The target is a DUF2493 domain-containing protein.

Target sequence: MKVGIVGGDSSYINIVDEILDKLIKDSGVYLFTMFSAGIKGSIHTEPSLAQQYSALRGIPCVRKEYTSLDKLIQGICKEVDYLIILNDKSQPIKRLFMSYKQTGKHGSIIEI

Starting antibody Fv, with heavy (HC) and light (LC) chains each numbered sequentially: VH: DVQLQESGPSLVKPSQTLSLTCSVTGDSIENKKLSWIRKFPGNRLEYMGYVAIDGTTYYNPSLKSRISITRDTSKNQYYLDLNSVTTEDTATYYCANANLRYWGQGTLVTVSA VL: DIVLTQSPATLSVTPGNSVSLSCRASQSISNLLHWYQQKSHESPRLLIKAASTLLSGIPSRFSGSGSGTDFTLSINSVETEDFGMYFCQQNYSRNYTFGGGTKLEIK

In silico complex, binder last:
């Protein structure tokens, strides 16, 4: 199962634990790959929460770079089986949520 | 925007149940995680537990037999119950968000005969 | 439980001097160590997340370092508003724990 995480930082790491534990309990799926997406050419001083979770818990992580926000949103909606949104109420997050909701795929939204 | 505020009695007698409310304004508590923390006289902080976004709970093992954390999404409130209190439960009680960045103002509860 | 040991318990400093506060974990917690300031009659204030990331609005004289078991909060050129209690906190386990605190006081 490919799990995307958008928003947040490592101070929210335990929420990811809680969500994955529930997925195991509810669906019996226990093999996960984290998915991390970014904008090509952006400068970041720290890894995404997906990358940090992968490093901390030893779960594989796939990283993809996109040329725009629109393509990033489309890429996430195509690639992930389950999307975790840490919602800071920003416009990129709102747009992603609306687009992902239309896919009918499962996910969790956490208000931060 | 979003604010947390603790409320409840400031004085509780030994053997009674301490009951506190964390009221949230500015946003719905649906899909939120909330923690309770207390600070003893002498500046020691203790994590008490949380209620997760799905309503499941985690409690500090030192409190597990005495503590209950619940919520009412229709009232936008979280609750802390601590049973069978002693004077050692005298503390300032806080609610805080998922990553412990935003805290309520705290409420002092004194347990005394 | 993961025990966080803070030292020193009290640190007396003249404003303008620099200080370092120690937090030592009983097991490796990666970088999942956070620093708080608490002044009298106030709620704890998060200063540093993930060992070294300074929160927005926190003065640049604060910095954090460390990974694994040994962590340091540094304050360059202490100002009078910096006096108070400092706590470390870990979220490596679900049972979050805090250090015993360091009181920063005027010398």
């Amino acid at each position: 199962m490919k799990v995307g995480i958008v928003g947040g930082d490592s101070s929210y790491i335990n929420i990811v634990d809680e969500i994955l534990d529930k997925l195991i309990k509810d669906s019996g799926v226990y093999l996960f790959t984290m998915f991390s997406a970014g904008i090509k050419g952006s400068i970041h001083t720290e890894p995404s929460l997906a990358q940090q979770y992968s490093a901390l818990r030893g779960i594989p992580c796939v990283r993809k770079e996109y040329t725009s926000l629109d393509k990033l949103i489309q890429g996430i909606c195509k690639e992930v089986d389950y999307l975790i949104i840490l919602n800071d109420k920003s416009q990129p997050i709102k747009r992603l949520f609306m687009s992902y909701k239309q896919t009918g795929k499962h996910g969790s939204i956490i208000e931060i | 925007d979003v604010q947390l505020q603790e409320s409840g009695p400031s004085l509780v007698k030994p053997s009674q149940t301490l009951s506190l409310t964390c009221s949230v304004t500015g946003d719905s508590i649906e899909n939120k995680k909330l923690s309770w923390i207390r600070k003893f006289p002498g500046n020691r902080l203790e994590y008490m537990g949380y209620v997760a976004i799905d309503g499941t709970t985690y409690y500090n093992p030192s409190l597990k037999s005495r503590i209950s954390i619940t919520r009412d999404t229709s009232k936008n409130q979280y609750y802390l119950d601590l049973n069978s209190v002693t004077t050692e439960d005298t503390a300032t009680y806080y609610c805080a968000n998922a990553n412990l960045r935003y805290w309520g103002q705290g409420t002092l509860v004194t347990v005394s005969a | 439980d993961i025990v966080l040991t803070q030292s020193p318990a009290t640190l007396s400093v003249t404003p303008g001097n620099s200080v370092s506060l120690s937090c030592r974990a009983s097991q490796s917690i990666s970088n999942l160590l956070h620093w708080y300031q608490q002044k009298s009659h106030e709620s704890p204030r998060l200063l540093i997340k993930a060992a070294s990331t300074l929160l927005s609005g926190i003065p640049s004289r604060f910095s954090g370092s460390g990974s694994g078991t040994d962590f340091t909060l540094s304050i360059n050129s202490v100002e009078t508003e910096d006096f108070g209690m400092y706590f470390c906190q870990q979220n490596y386990s679900r049972n979050y724990t805090f250090g015993g605190g360091t009181k920063l006081e005027i010398k």

All structures and outcomes here come from computational prediction, and none has been measured in an experiment.

The first candidate, LC R94→Q, scores below the starting design. In CDR-L3, the arginine forms a salt bridge with target D21, while the glutamine variant cannot be placed reliably on the target. Losing a positive charge beside an acidic helix is a plausible cause.

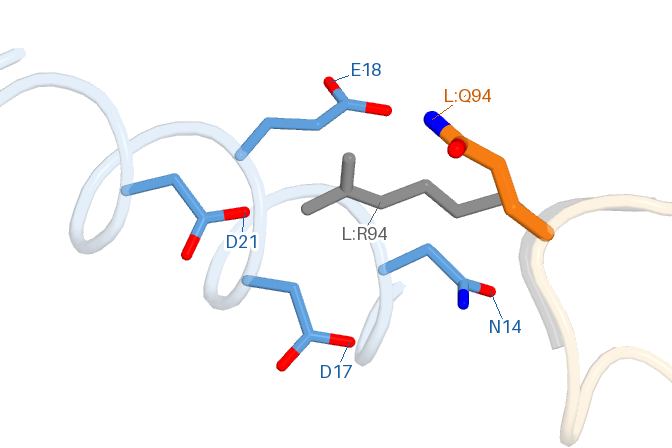
LC R94→Q laid onto the earlier pose, with the old side chain gray, the new one orange and target N14, D17, E18 and D21 blue. Dashes in these pictures mark polar contacts in a single prediction; a bond that most other predictions lack is treated as absent in the text.

HC N31→R outperforms the starting design in silico and becomes the running best. Both residues at this CDR-H1 position rest against target I109 and share a backbone-to-backbone hydrogen bond with target E111. The unchanged contacts do not explain the gain, though arginine's charge may complement the nearby glutamate.

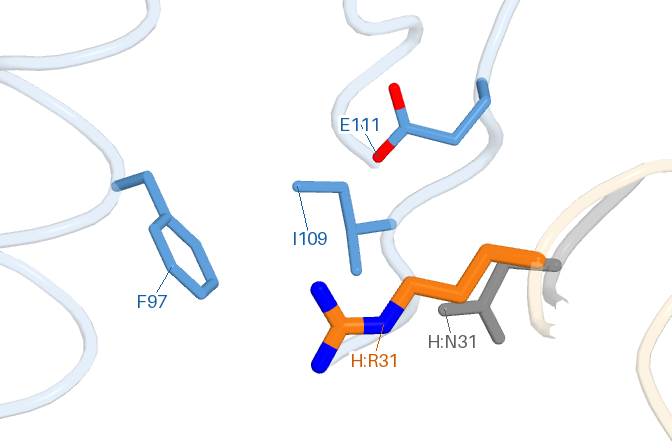
HC N31→R with target F97, I109 and E111.

With HC Y50→R, predicted binding is essentially unchanged. The CDR-H2 tyrosine lies against target E18 and hydrogen-bonds to it, whereas arginine makes a salt bridge. Elsewhere, HC R31 and HC A98 gain packing with target E111 and I15, respectively, while HC K33 and LC L32 lose theirs with target E18 and I13. The trade appears even, and the tyrosine stays.

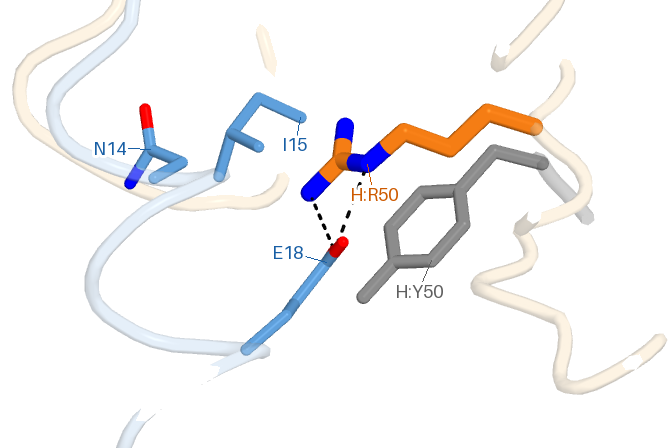
HC Y50→R with target N14, I15 and E18.

HC D54→Y scores far below the running best. The CDR-H2 aspartate sits against target K22 and forms a salt bridge with it, and the tyrosine variant yields no trustworthy complex. The lost charge, the bulk of the ring or both could be responsible.

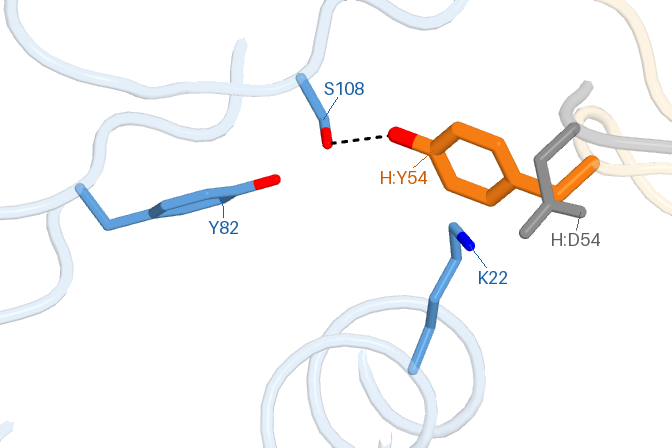
HC D54→Y with target K22, Y82 and S108.

For HC A52→S + LC S93→T, predicted binding is stronger, and both mutations are carried forward. In CDR-H2, alanine only grazes target E18, while serine's hydroxyl hydrogen-bonds to it. The CDR-L3 residue has marginal contact with target N14 before and after, and LC L32 loses its packing against target I13. The new hydrogen bond is an appealing explanation, but neither mutation is tested alone, so the credit belongs to the pair.

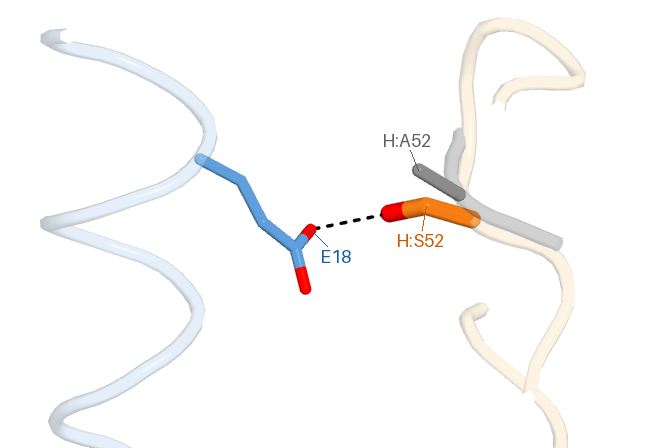
HC A52→S with target E18.

LC L32→N underperforms in silico by a wide margin. The CDR-L1 leucine nestles against target S10 and L56, and with asparagine the binding arrangement becomes uncertain. The two side chains are similar in size, which suggests that this spot needs leucine's nonpolar surface.

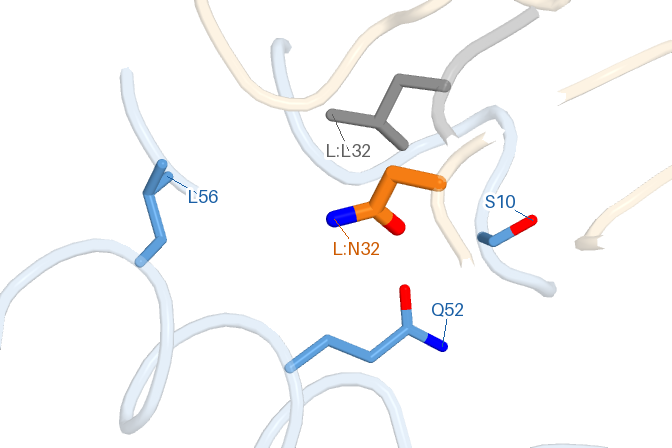
LC L32→N with target S10, Q52 and L56.

With HC A98→Y + LC Y96→A, predicted binding is greatly reduced. In the running best, the CDR-H3 alanine fits against target Y12, and the CDR-L3 tyrosine both contacts and hydrogen-bonds to target N14. The candidate has no dependable modelled structure. One mutation may crowd a tight space and the other may leave a gap, but their effects cannot be separated.

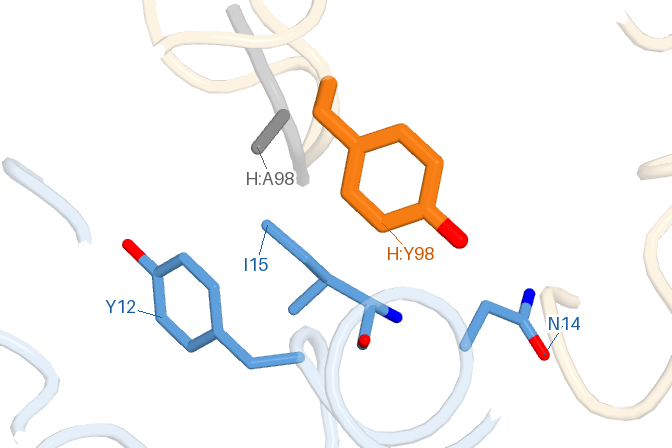
HC A98→Y with target Y12, N14 and I15.

HC N99→I makes predicted binding much weaker. The CDR-H3 asparagine hydrogen-bonds to target S11 and Y12, and isoleucine still touches both but forms neither bond. The hydrogen bond from HC Y50 to target E18 also disappears, as does the packing of HC K33 with target I15 and HC A98 with target Y12. Filling the space seems insufficient here, probably because this target loop needs a polar partner.

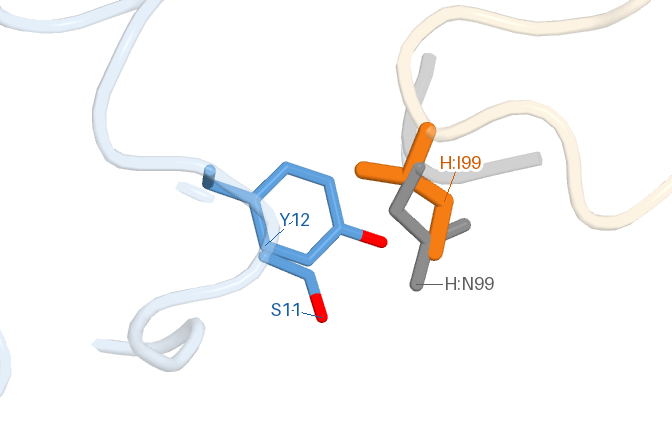
HC N99→I with target S11 and Y12.

LC R94→K scores about level with the running best and is not kept. Lysine gives up the salt bridge to target D21 and only brushes target N14. LC N91 gains a hydrogen bond to that same asparagine, while HC D54 loses its packing and salt bridge with target K22. Since lysine is tolerated where glutamine is costly, positive charge at LC position 94 may matter more than one particular salt bridge.

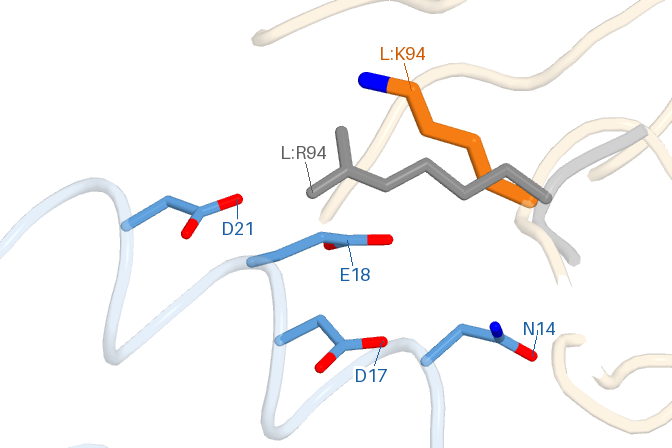
LC R94→K with target N14, D17, E18 and D21.

The pair HC D27→E + LC N91→R scores far below the running best. The CDR-H1 aspartate forms a salt bridge with target K89 and lies near the like charge of target E111. The CDR-L3 asparagine hydrogen-bonds to the backbone of target S10 and S11. The new contacts cannot be read with confidence. Both replacements are longer and might upset these polar pairings, but this candidate cannot apportion the blame.

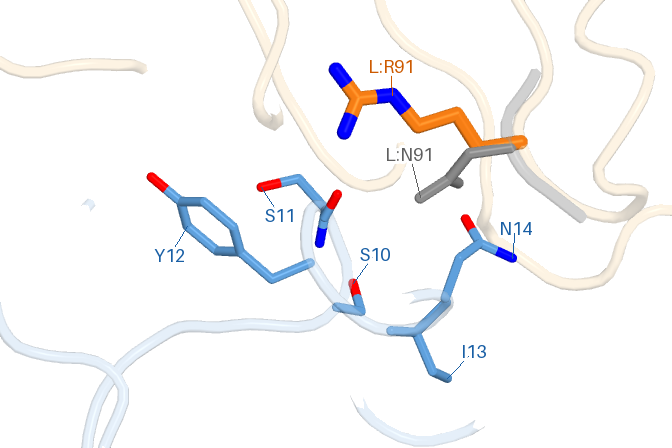
LC N91→R laid onto the earlier pose, with target S10, S11, Y12, I13 and N14.

For LC N91→T alone, predicted binding is much weaker, and no convincing placement on the target emerges. Threonine is polar, but it is shorter than asparagine and branches close to the main chain. Together with the arginine candidate, this suggests that bonding to the backbone of target S10 and S11 depends on the reach and shape of asparagine's amide.

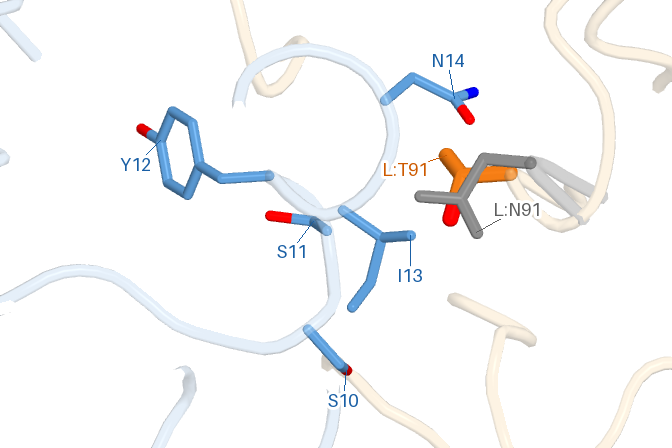
LC N91→T with target S10, S11, Y12, I13 and N14.

HC R31→N + HC N99→I underperforms heavily in silico. The first mutation undoes the earlier gain beside target I109 and E111, and the second again removes the amide that bonds to target S11 and Y12. The modelled complex is too uncertain to interpret, but the result agrees with the separate comparisons at each position.

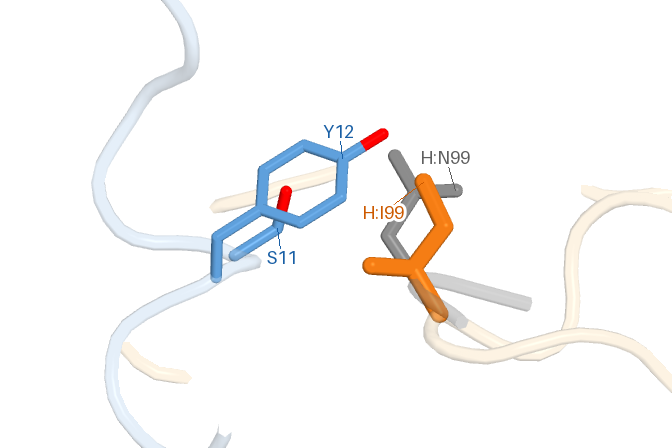
HC N99→I, from the paired candidate, with target S11 and Y12.

Predicted binding is reduced by LC N31→R. This CDR-L1 asparagine only skims target S10 and Q52, and arginine finds no consistent partner on the target. So little contact is lost that the reason for the drop remains unclear, and the asparagine stays.

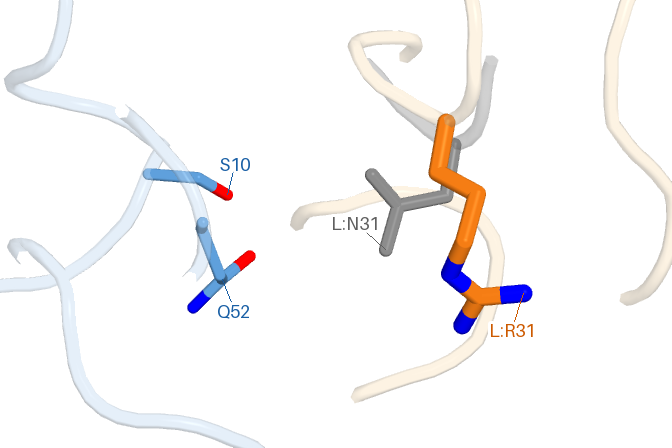
LC N31→R with target S10 and Q52.

HC K33→Y scores above the running best and takes its place. The CDR-H1 lysine lies along target I15 and E18, forming a salt bridge with the latter. Tyrosine loses that bridge but keeps both packing contacts and also reaches target I110. Meanwhile, LC R94 gains a salt bridge with target E18 and contact with target D17, and HC S52 loses its hydrogen bond to target E18. The ring probably suits the nonpolar surface of the two isoleucines, while the LC arginine may compensate for the missing charge.

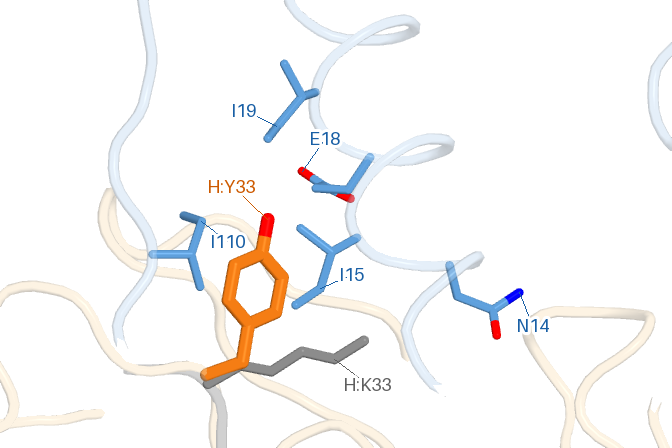
HC K33→Y with target N14, I15, E18, I19 and I110.

LC Y92→F leaves predicted binding about the same, so tyrosine is retained. At this CDR-L3 position, phenylalanine preserves the main-chain hydrogen bond to target R57 but no longer leans on target L56. Neither that packing nor the tyrosine hydroxyl appears to contribute much.

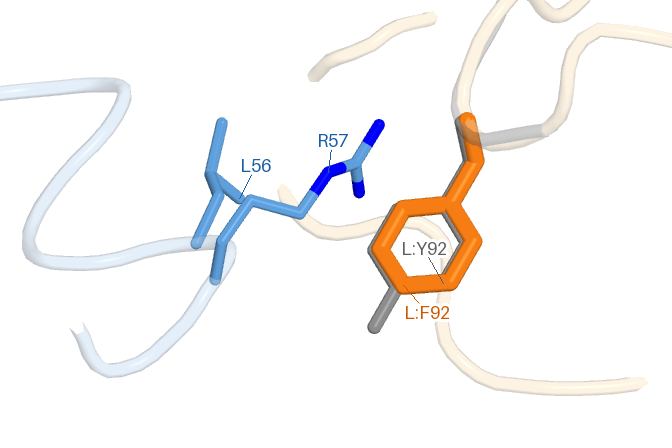
LC Y92→F with target L56 and R57.

The best design overall carries HC N31→R + HC K33→Y + HC A52→S + LC S93→T. It scores far above the starting design, and its interface is predicted with confidence.

Final sequence: VH: DVQLQESGPSLVKPSQTLSLTCSVTGDSIERKYLSWIRKFPGNRLEYMGYVSIDGTTYYNPSLKSRISITRDTSKNQYYLDLNSVTTEDTATYYCANANLRYWGQGTLVTVSA VL: DIVLTQSPATLSVTPGNSVSLSCRASQSISNLLHWYQQKSHESPRLLIKAASTLLSGIPSRFSGSGSGTDFTLSINSVETEDFGMYFCQQNYTRNYTFGGGTKLEIK

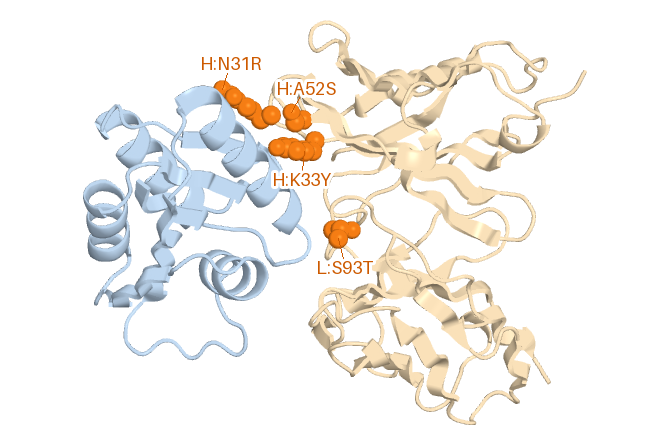
The whole final complex, with the target pale blue, the binder pale orange and the side chains that differ from the start as orange spheres.

The predictions favor a binder that meets the target stretch from S10 to N14 with well-fitted polar groups, especially asparagines at HC 99 and LC 91, and with a nonpolar leucine at LC 32 beside target L56. They also favor keeping a small HC A98 and an aromatic LC Y96, although these are tested only together. Near target I15 and I109 to E111, they prefer tyrosine at HC 33 and arginine at HC 31.

Along the target's charged helix, the predictions favor a positive residue at LC 94 near target D21 and aspartate at HC 54 opposite target K22. Either tyrosine or arginine at HC 50 can partner target E18, and HC S52 and LC T93 help as a pair. The changes to avoid are neutralizing LC 94, placing a bulky ring at HC 54, making LC 32 polar, putting arginine at LC 31 and replacing either asparagine that hydrogen-bonds to the target's S10 to Y12 loop.